# A minibinder against an Asgard TfoX N-terminal domain

The binder covered a lysine-rich surface of strands and loops on a TfoX N-terminal domain-containing protein from the Asgard group, where methionines and aromatic rings lay among the charges.

Target sequence: MSTEEYWLKIKEYFLKMRDVQKQGESLKIKKKMFAMLNKEGNFVIKLPKDRVNELLRIKEGKPYDPGNGKIMKEWVIIPVEFSDKWINYTKEAKKFAESLIK

The 75-residue minibinder met this surface mainly through helix 2, helix 3 and the loop between them.

Starting sequence: GPTFEELARDIDRFAPGEGAELARKLVILAYDIDNMSYDNRIEMMKDYIMDQVPNITEDQAEKIIKRVLRYVASQ

Computed backbone of the complex, before any changes:
Amino acid sequence: MSTEEYWLKIKEYFLKMRDVQKQGESLKIKKKMFAMLNKEGNFVIKLPKDRVNELLRIKEGKPYDPGNGKIMKEWVIIPVEFSDKWINYTKEAKKFAESLIK
Amino acid sequence: GPTFEELARDIDRFAPGEGAELARKLVILAYDIDNMSYDNRIEMMKDYIMDQVPNITEDQAEKIIKRVLRYVASQ
């Protein structure tokens, strides 16, 4: 199953929630993005810096460079080989985004 | 619209000596995420600059990012 097919399942799951909105290929709560499929076809989620570092350390995440040569500290690529964990990681991302709204 | 040199000076006020490099990185980022909505581009670029410039406020970052996007739109 391709990254795009798994992304469709993520969108279907999260868009059933009343507080989640789609804008392009991103999922948002109010005005905060928490998950996206970027133009390179990578699944990228927003998590606290320490959680991103943990995922990088255990090799369940990859560094996200948005194309300008700098690694984003609160965004992380989740590789498709961990697609069975995408829903749970994205729930963490939604929770992080909720904490930023206050 | 703003010139590249004006963007560099805007950023230099918060990150002395780094204004031109950071302005260049922001312009590249704006092109890399041109598939995103305006609001999403603002949010991503604010995350980037606030990470790179620790003393900048969110309001200051947003003003700079909006000027970067106006510059990019004029190219």

Each candidate was built on the best design so far, the incumbent, and compared with it. All structures and all gains or losses in binding were computed, and none was checked by experiment. Target residues are identified as such; the rest belong to the binder.

## Helix 3 and the end of helix 2

Asp51 to Glu, in helix 3, left predicted affinity about the same. The aspartate had formed a salt bridge with target Lys73; the longer glutamate still lay against that lysine but hydrogen-bonded to its backbone instead. The trade appeared even, and the starting design remained the incumbent.

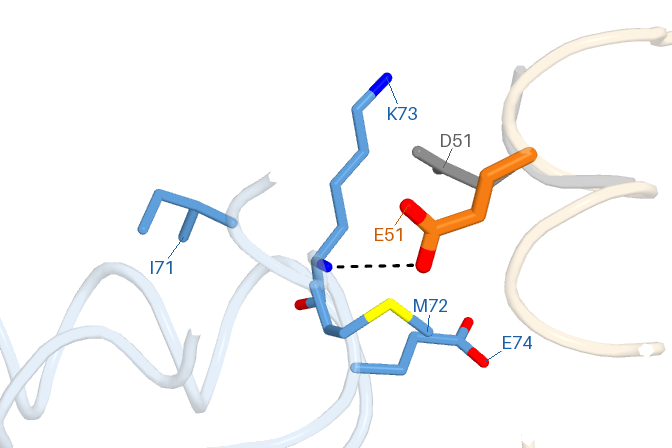
Asp51 to Glu, with the old side chain gray, the new one orange, and target Ile71, Met72, Lys73 and Glu74 blue. Throughout, dashed lines are the polar contacts of just the one model drawn; some don't hold up in repeat predictions, and the text doesn't count them.

Tyr31 to Gln, Asn40 to Glu and Glu43 to Thr together were predicted to impair binding severely. The Tyr31 backbone had hydrogen-bonded to target Lys39, while in helix 3 Asn40 had bonded to target Ser26 and Lys28, and Glu43 to the backbone of target Met33. This candidate could not be placed reliably on the target, so its contacts offered no explanation.

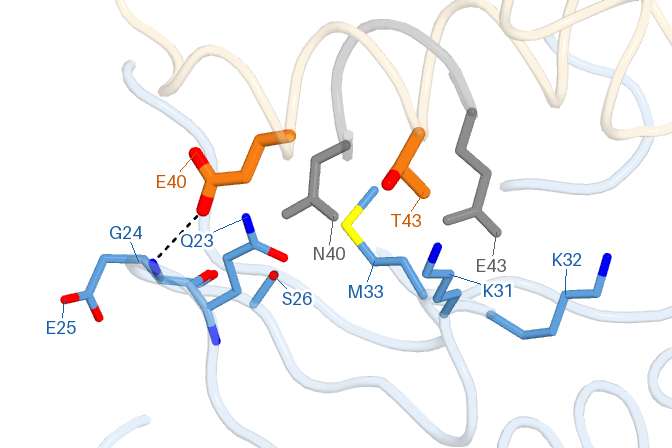
Asn40 to Glu and Glu43 to Thr, with target Gln23, Ser26, Lys32 and Met33.

Asp32 to Ala, in helix 2, made the modelled interaction much stronger, and this candidate became the incumbent. Alanine kept the backbone hydrogen bond to target Lys39 and the contact with target Gly67, giving up only the one with target Pro66. Since it added no contact, the gain probably came from removing a larger, charged group pressed against the target loop.

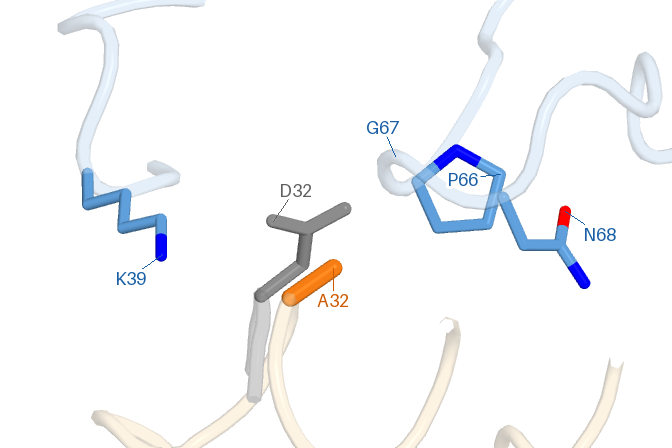
Asp32 to Ala, with target Lys39, Pro66, Gly67 and Asn68.

## Helix 2 and the connecting loop

With Leu29 to Asp, predicted affinity decreased sharply. The helix 2 leucine had rested on target Pro66 and Asn68, whereas aspartate hydrogen-bonded to the asparagine and left the proline. Lys25 also lost its hydrogen bonds to target Asn68, and Tyr48 its contact with target Met72. A polar bond seemed a poor substitute for nonpolar cover over the proline ring.

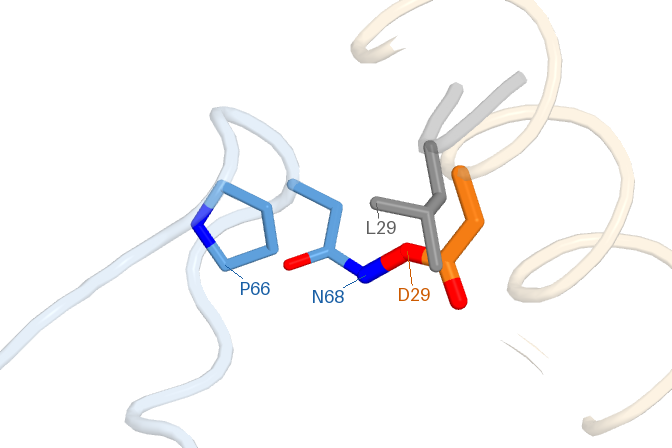
Leu29 to Asp, with target Pro66 and Asn68.

Met36 to Val, in the loop, greatly weakened the modelled interaction. The binder's methionine had reached the target's own Met36, but valine found no lasting partner, and Met44 came away from target Trp75. The short, branched side chain probably could not reach this hydrophobic patch.

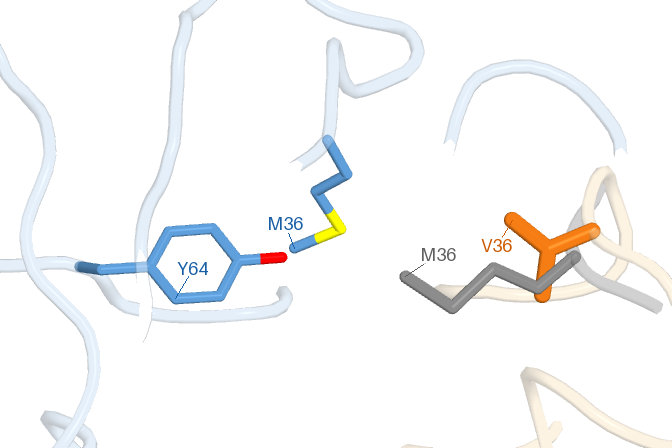
Binder Met36 to Val, with target Met36 and Tyr64.

Combining Ile28 to Asn and Ile33 to Asp in helix 2 with Asp39 to Leu in helix 3 caused a large decrease in predicted affinity. Asn28 still touched target Asn68, Leu39 settled against target Gln23, and the backbone bond to target Lys39 passed from Ala32 to Asp33. Ser37 lost its hold on target Gln23, although Glu43 gained a salt bridge to target Lys28 and Met44 a contact with target Pro66. Making both isoleucines polar may have unsettled helix 2, but no mutation could be blamed individually.

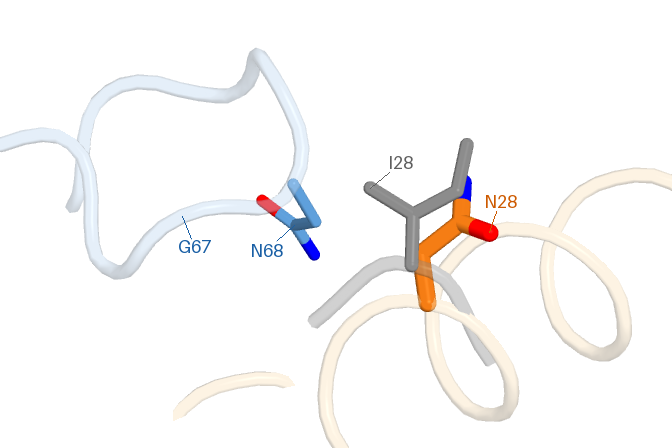
Ile28 to Asn, with target Gly67 and Asn68.

## Helix 3 and the connecting loop

Asp51 to Glu, now on the Ala32 incumbent, was predicted to improve binding and was carried forward. Glutamate again exchanged the salt bridge with target Lys73 for a bond to its backbone, and this time also touched target Met72. The extra reach may have helped, though the earlier neutral result suggested that the benefit depended on the surrounding sequence.

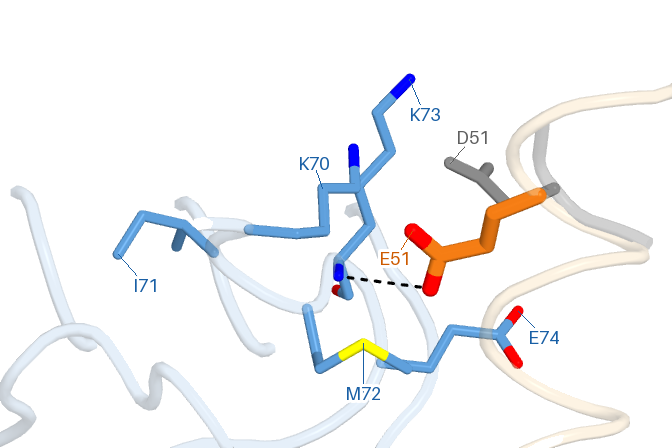
Asp51 to Glu, with target Lys70, Met72 and Lys73.

Met36 to Arg, Ser37 to Val and Glu43 to Leu together made the modelled interaction weaker. Arg36 did not keep the packing against target Met36, and Val37, lacking a hydroxyl, lost the bond to target Gln23 and only grazed target Gly24. Leu43 lay against target Gln23 and Met33 but could not bond to the latter's backbone. Asn40 also lost its hydrogen bonds. New contacts, including Tyr38 against target Glu25 and Asn38, apparently did not offset the combined losses.

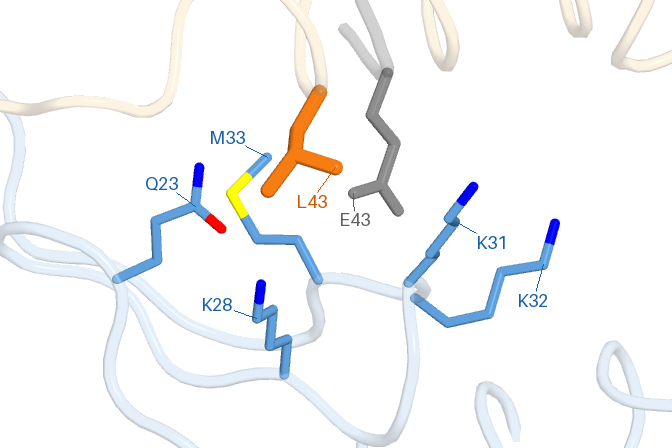
Glu43 to Leu, with target Gln23, Lys28, Lys32 and Met33.

Asn35 to Asp, in the loop, had no clear effect on predicted affinity, and the incumbent stood. Both residues leaned on target Lys39. Neighbouring Asp34 gained a salt bridge to that lysine, perhaps too exposed to water to be worth much.

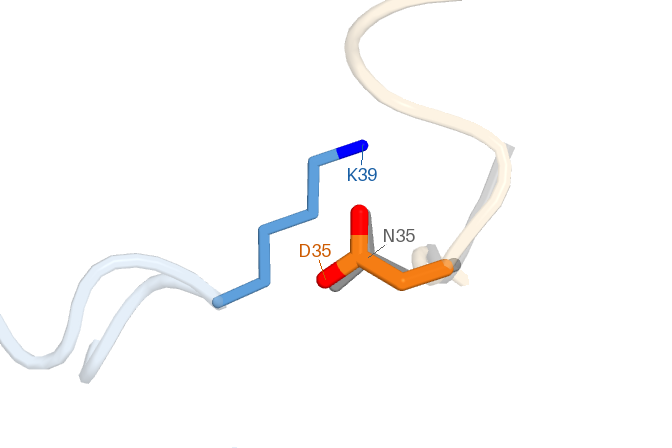
Asn35 to Asp, with target Lys39.

## Helix 2 along the target's proline loop

After Lys25 to Leu, the modelled interaction was about as strong as before, so the mutation was set aside. Leucine kept the hydrogen bond from its own backbone to target Asn68, lost the side-chain bond to that residue's backbone, and lay against target Lys70. Nonpolar contact seemed to compensate for the lost bond.

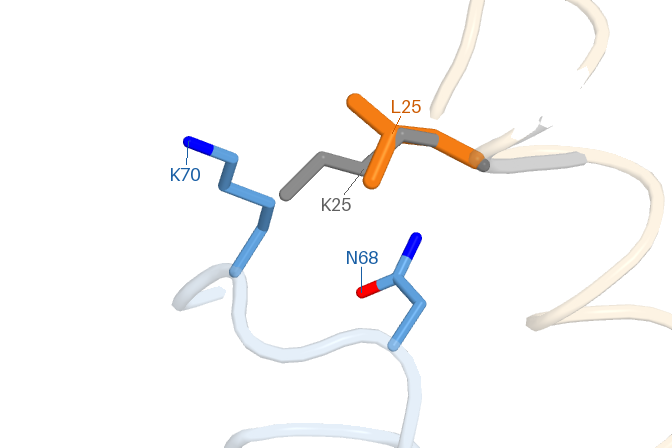
Lys25 to Leu, with target Asn68 and Lys70.

Leu29 to Met was predicted neither to improve nor to impair binding, and leucine stayed. Methionine covered the same target residues, Pro66 and Asn68, and Asp34 again paired with target Lys39. Set beside the aspartate result, this suggested that nonpolar character mattered more here than exact shape.

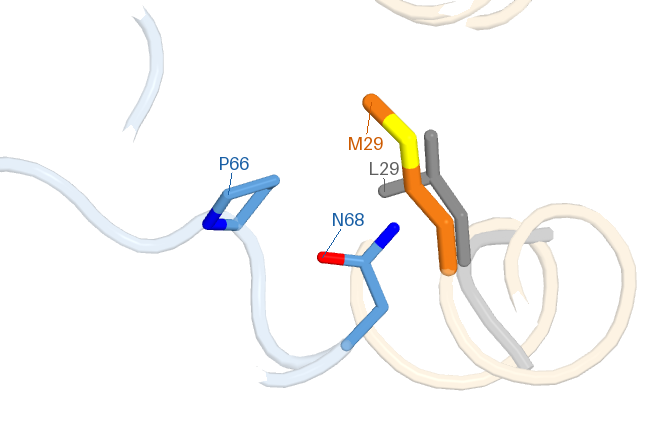
Leu29 to Met, with target Pro66 and Asn68.

Ala32 to Thr decreased predicted affinity. Threonine retained alanine's contacts and added a hydrogen bond to the backbone of target Pro66, so the contacts alone did not explain the loss. Its branched side chain may have crowded the site or suited the helix less well.

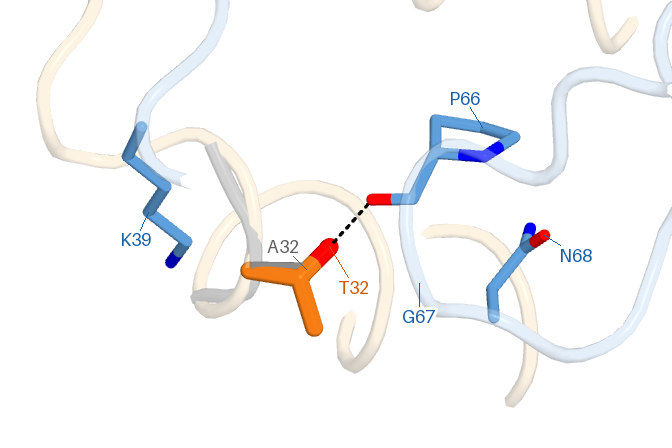
Ala32 to Thr, with target Lys39, Pro66, Gly67 and Asn68.

Ala32 to Glu weakened the modelled interaction. Glutamate kept the existing contacts and even formed a salt bridge with target Lys39. With aspartate, threonine and glutamate all ranking below alanine, the likeliest reading was that the space beside target Gly67 suited a small, nonpolar residue.

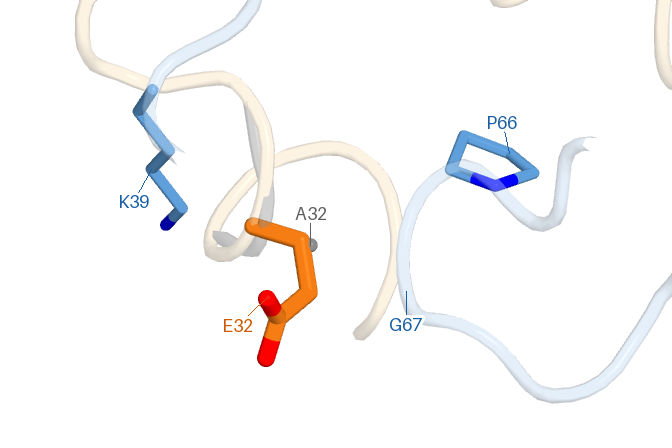
Ala32 to Glu, with target Lys39, Pro66 and Gly67.

## Both helices and the target's lysines

Lys25 to Leu, Asn35 to Asp and Tyr48 to Phe together increased predicted affinity, and all three entered the incumbent. Leu25 met target Lys70 and Asp35 met target Lys39, as each had alone. In helix 3, Phe48 kept tyrosine's contacts with target Lys70 and Met72. Dropping the hydroxyl may have suited the nonpolar parts of those side chains, but although the other mutations had been neutral singly, Phe48 was never tested alone, so the credit belonged to the combination.

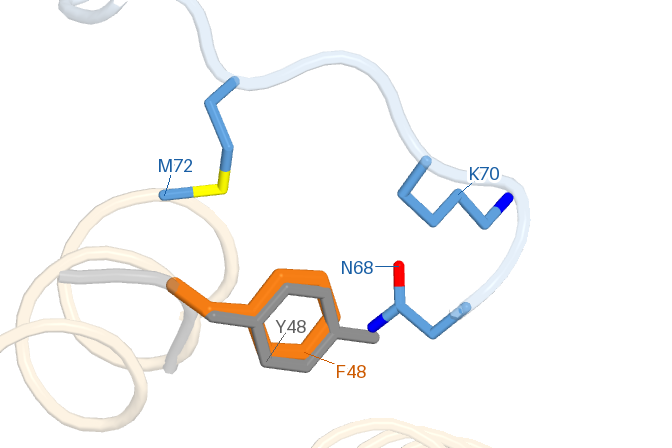
Tyr48 to Phe, with target Asn68, Lys70 and Met72.

Asn40 to Ser left the modelled interaction essentially unchanged and was not kept. The shorter serine preserved the hydrogen bond to target Lys28 and the contact with target Met33, but not the bond to target Ser26. That bond was perhaps dispensable, or offset by the salt bridge that Asp34 gained with target Lys39.

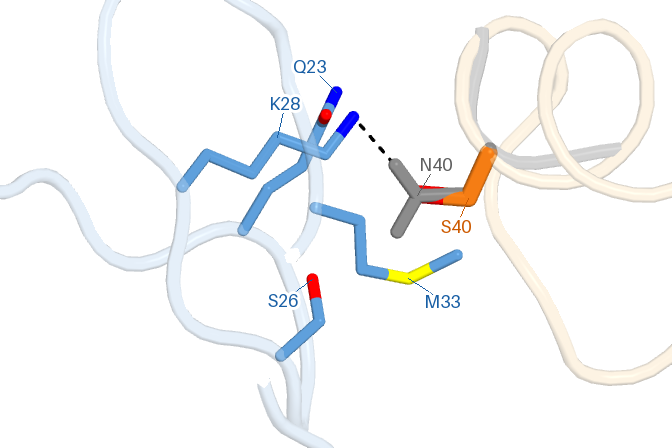
Asn40 to Ser, with target Gln23, Ser26, Lys28 and Met33.

Glu51 to Lys was predicted to impair binding greatly. The binder took up a different pose, in which residue 51 left target Lys73 and bonded to the backbone of target Asn68. Repulsion between the new positive charge and the target's lysines was a plausible cause.

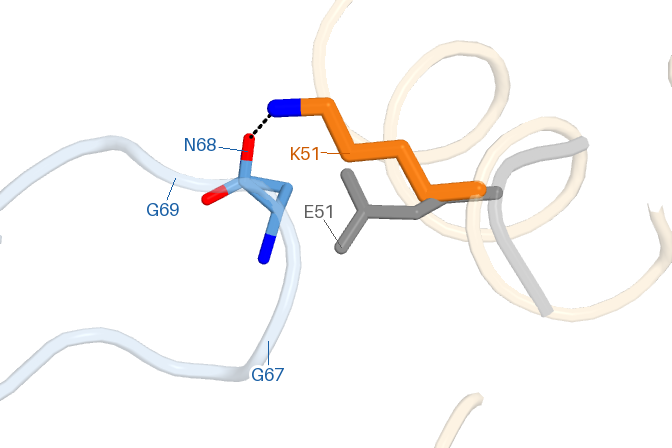
Glu51 to Lys, with the old binder laid onto the new pose beside target Gly67, Asn68 and Gly69.

With Tyr31 to Glu, predicted affinity held steady, and the incumbent stayed. By now this helix 2 tyrosine only brushed target Lys39, so there was probably little to lose. Glutamate made no persistent target contact, while Asp34 paired with that lysine.

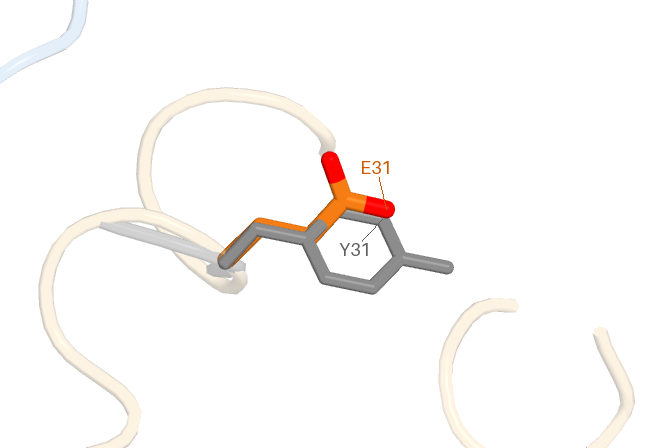
Tyr31 to Glu, with no target residue near enough to be drawn.

Glu43 to Asp made no appreciable difference to predicted binding and was not adopted. Aspartate still rested on target Met33 and bonded to its backbone, while a salt bridge replaced the packing against target Lys32. Either acid seemed adequate at this point on helix 3.

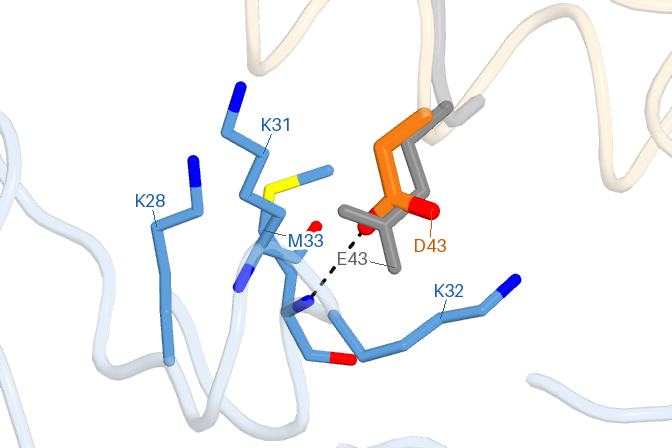
Glu43 to Asp, with target Lys28, Lys31, Lys32 and Met33.

## The whole interface

The best design carried Lys25 to Leu, Asp32 to Ala, Asn35 to Asp, Tyr48 to Phe and Asp51 to Glu. Its interface was modelled with confidence, and its predicted binding was far stronger than that of the start.

Final sequence: GPTFEELARDIDRFAPGEGAELARLLVILAYAIDDMSYDNRIEMMKDFIMEQVPNITEDQAEKIIKRVLRYVASQ

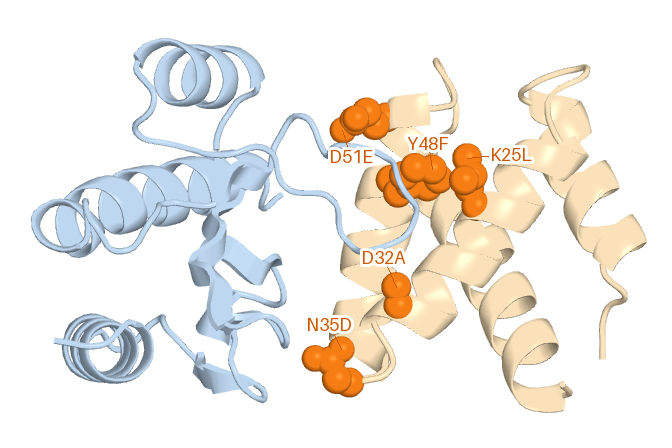
The final complex, with the target pale blue, the binder pale orange and the side chains that differ from the start as orange spheres.

The predictions favored a nonpolar centre: leucine or methionine at binder position 29 over target Pro66, alanine at 32 beside target Gly67, and methionine at 36 reaching target Met36. The best design also placed Phe48 against target Lys70 and Met72, and Met44 among target Met33, Met36, Tyr64 and Trp75, although position 44 was never varied.

Around that centre, they favored polar partners for the target's lysines and backbone: asparagine or serine at 40, either acid at 43, and glutamate at 51. Ser37 bonded to target Gln23, and the unvaried Asp47 and Glu58 paired with target Lys46 and Lys32, respectively. Positions 25, 31 and 35 tolerated the single mutations tried.

The changes to avoid were aspartate at 29, larger polar residues at 32, a short branched residue at 36 and a positive charge at 51. An added hydrogen bond or salt bridge did not by itself ensure higher predicted affinity; the size and polarity of the side chain also had to suit its site.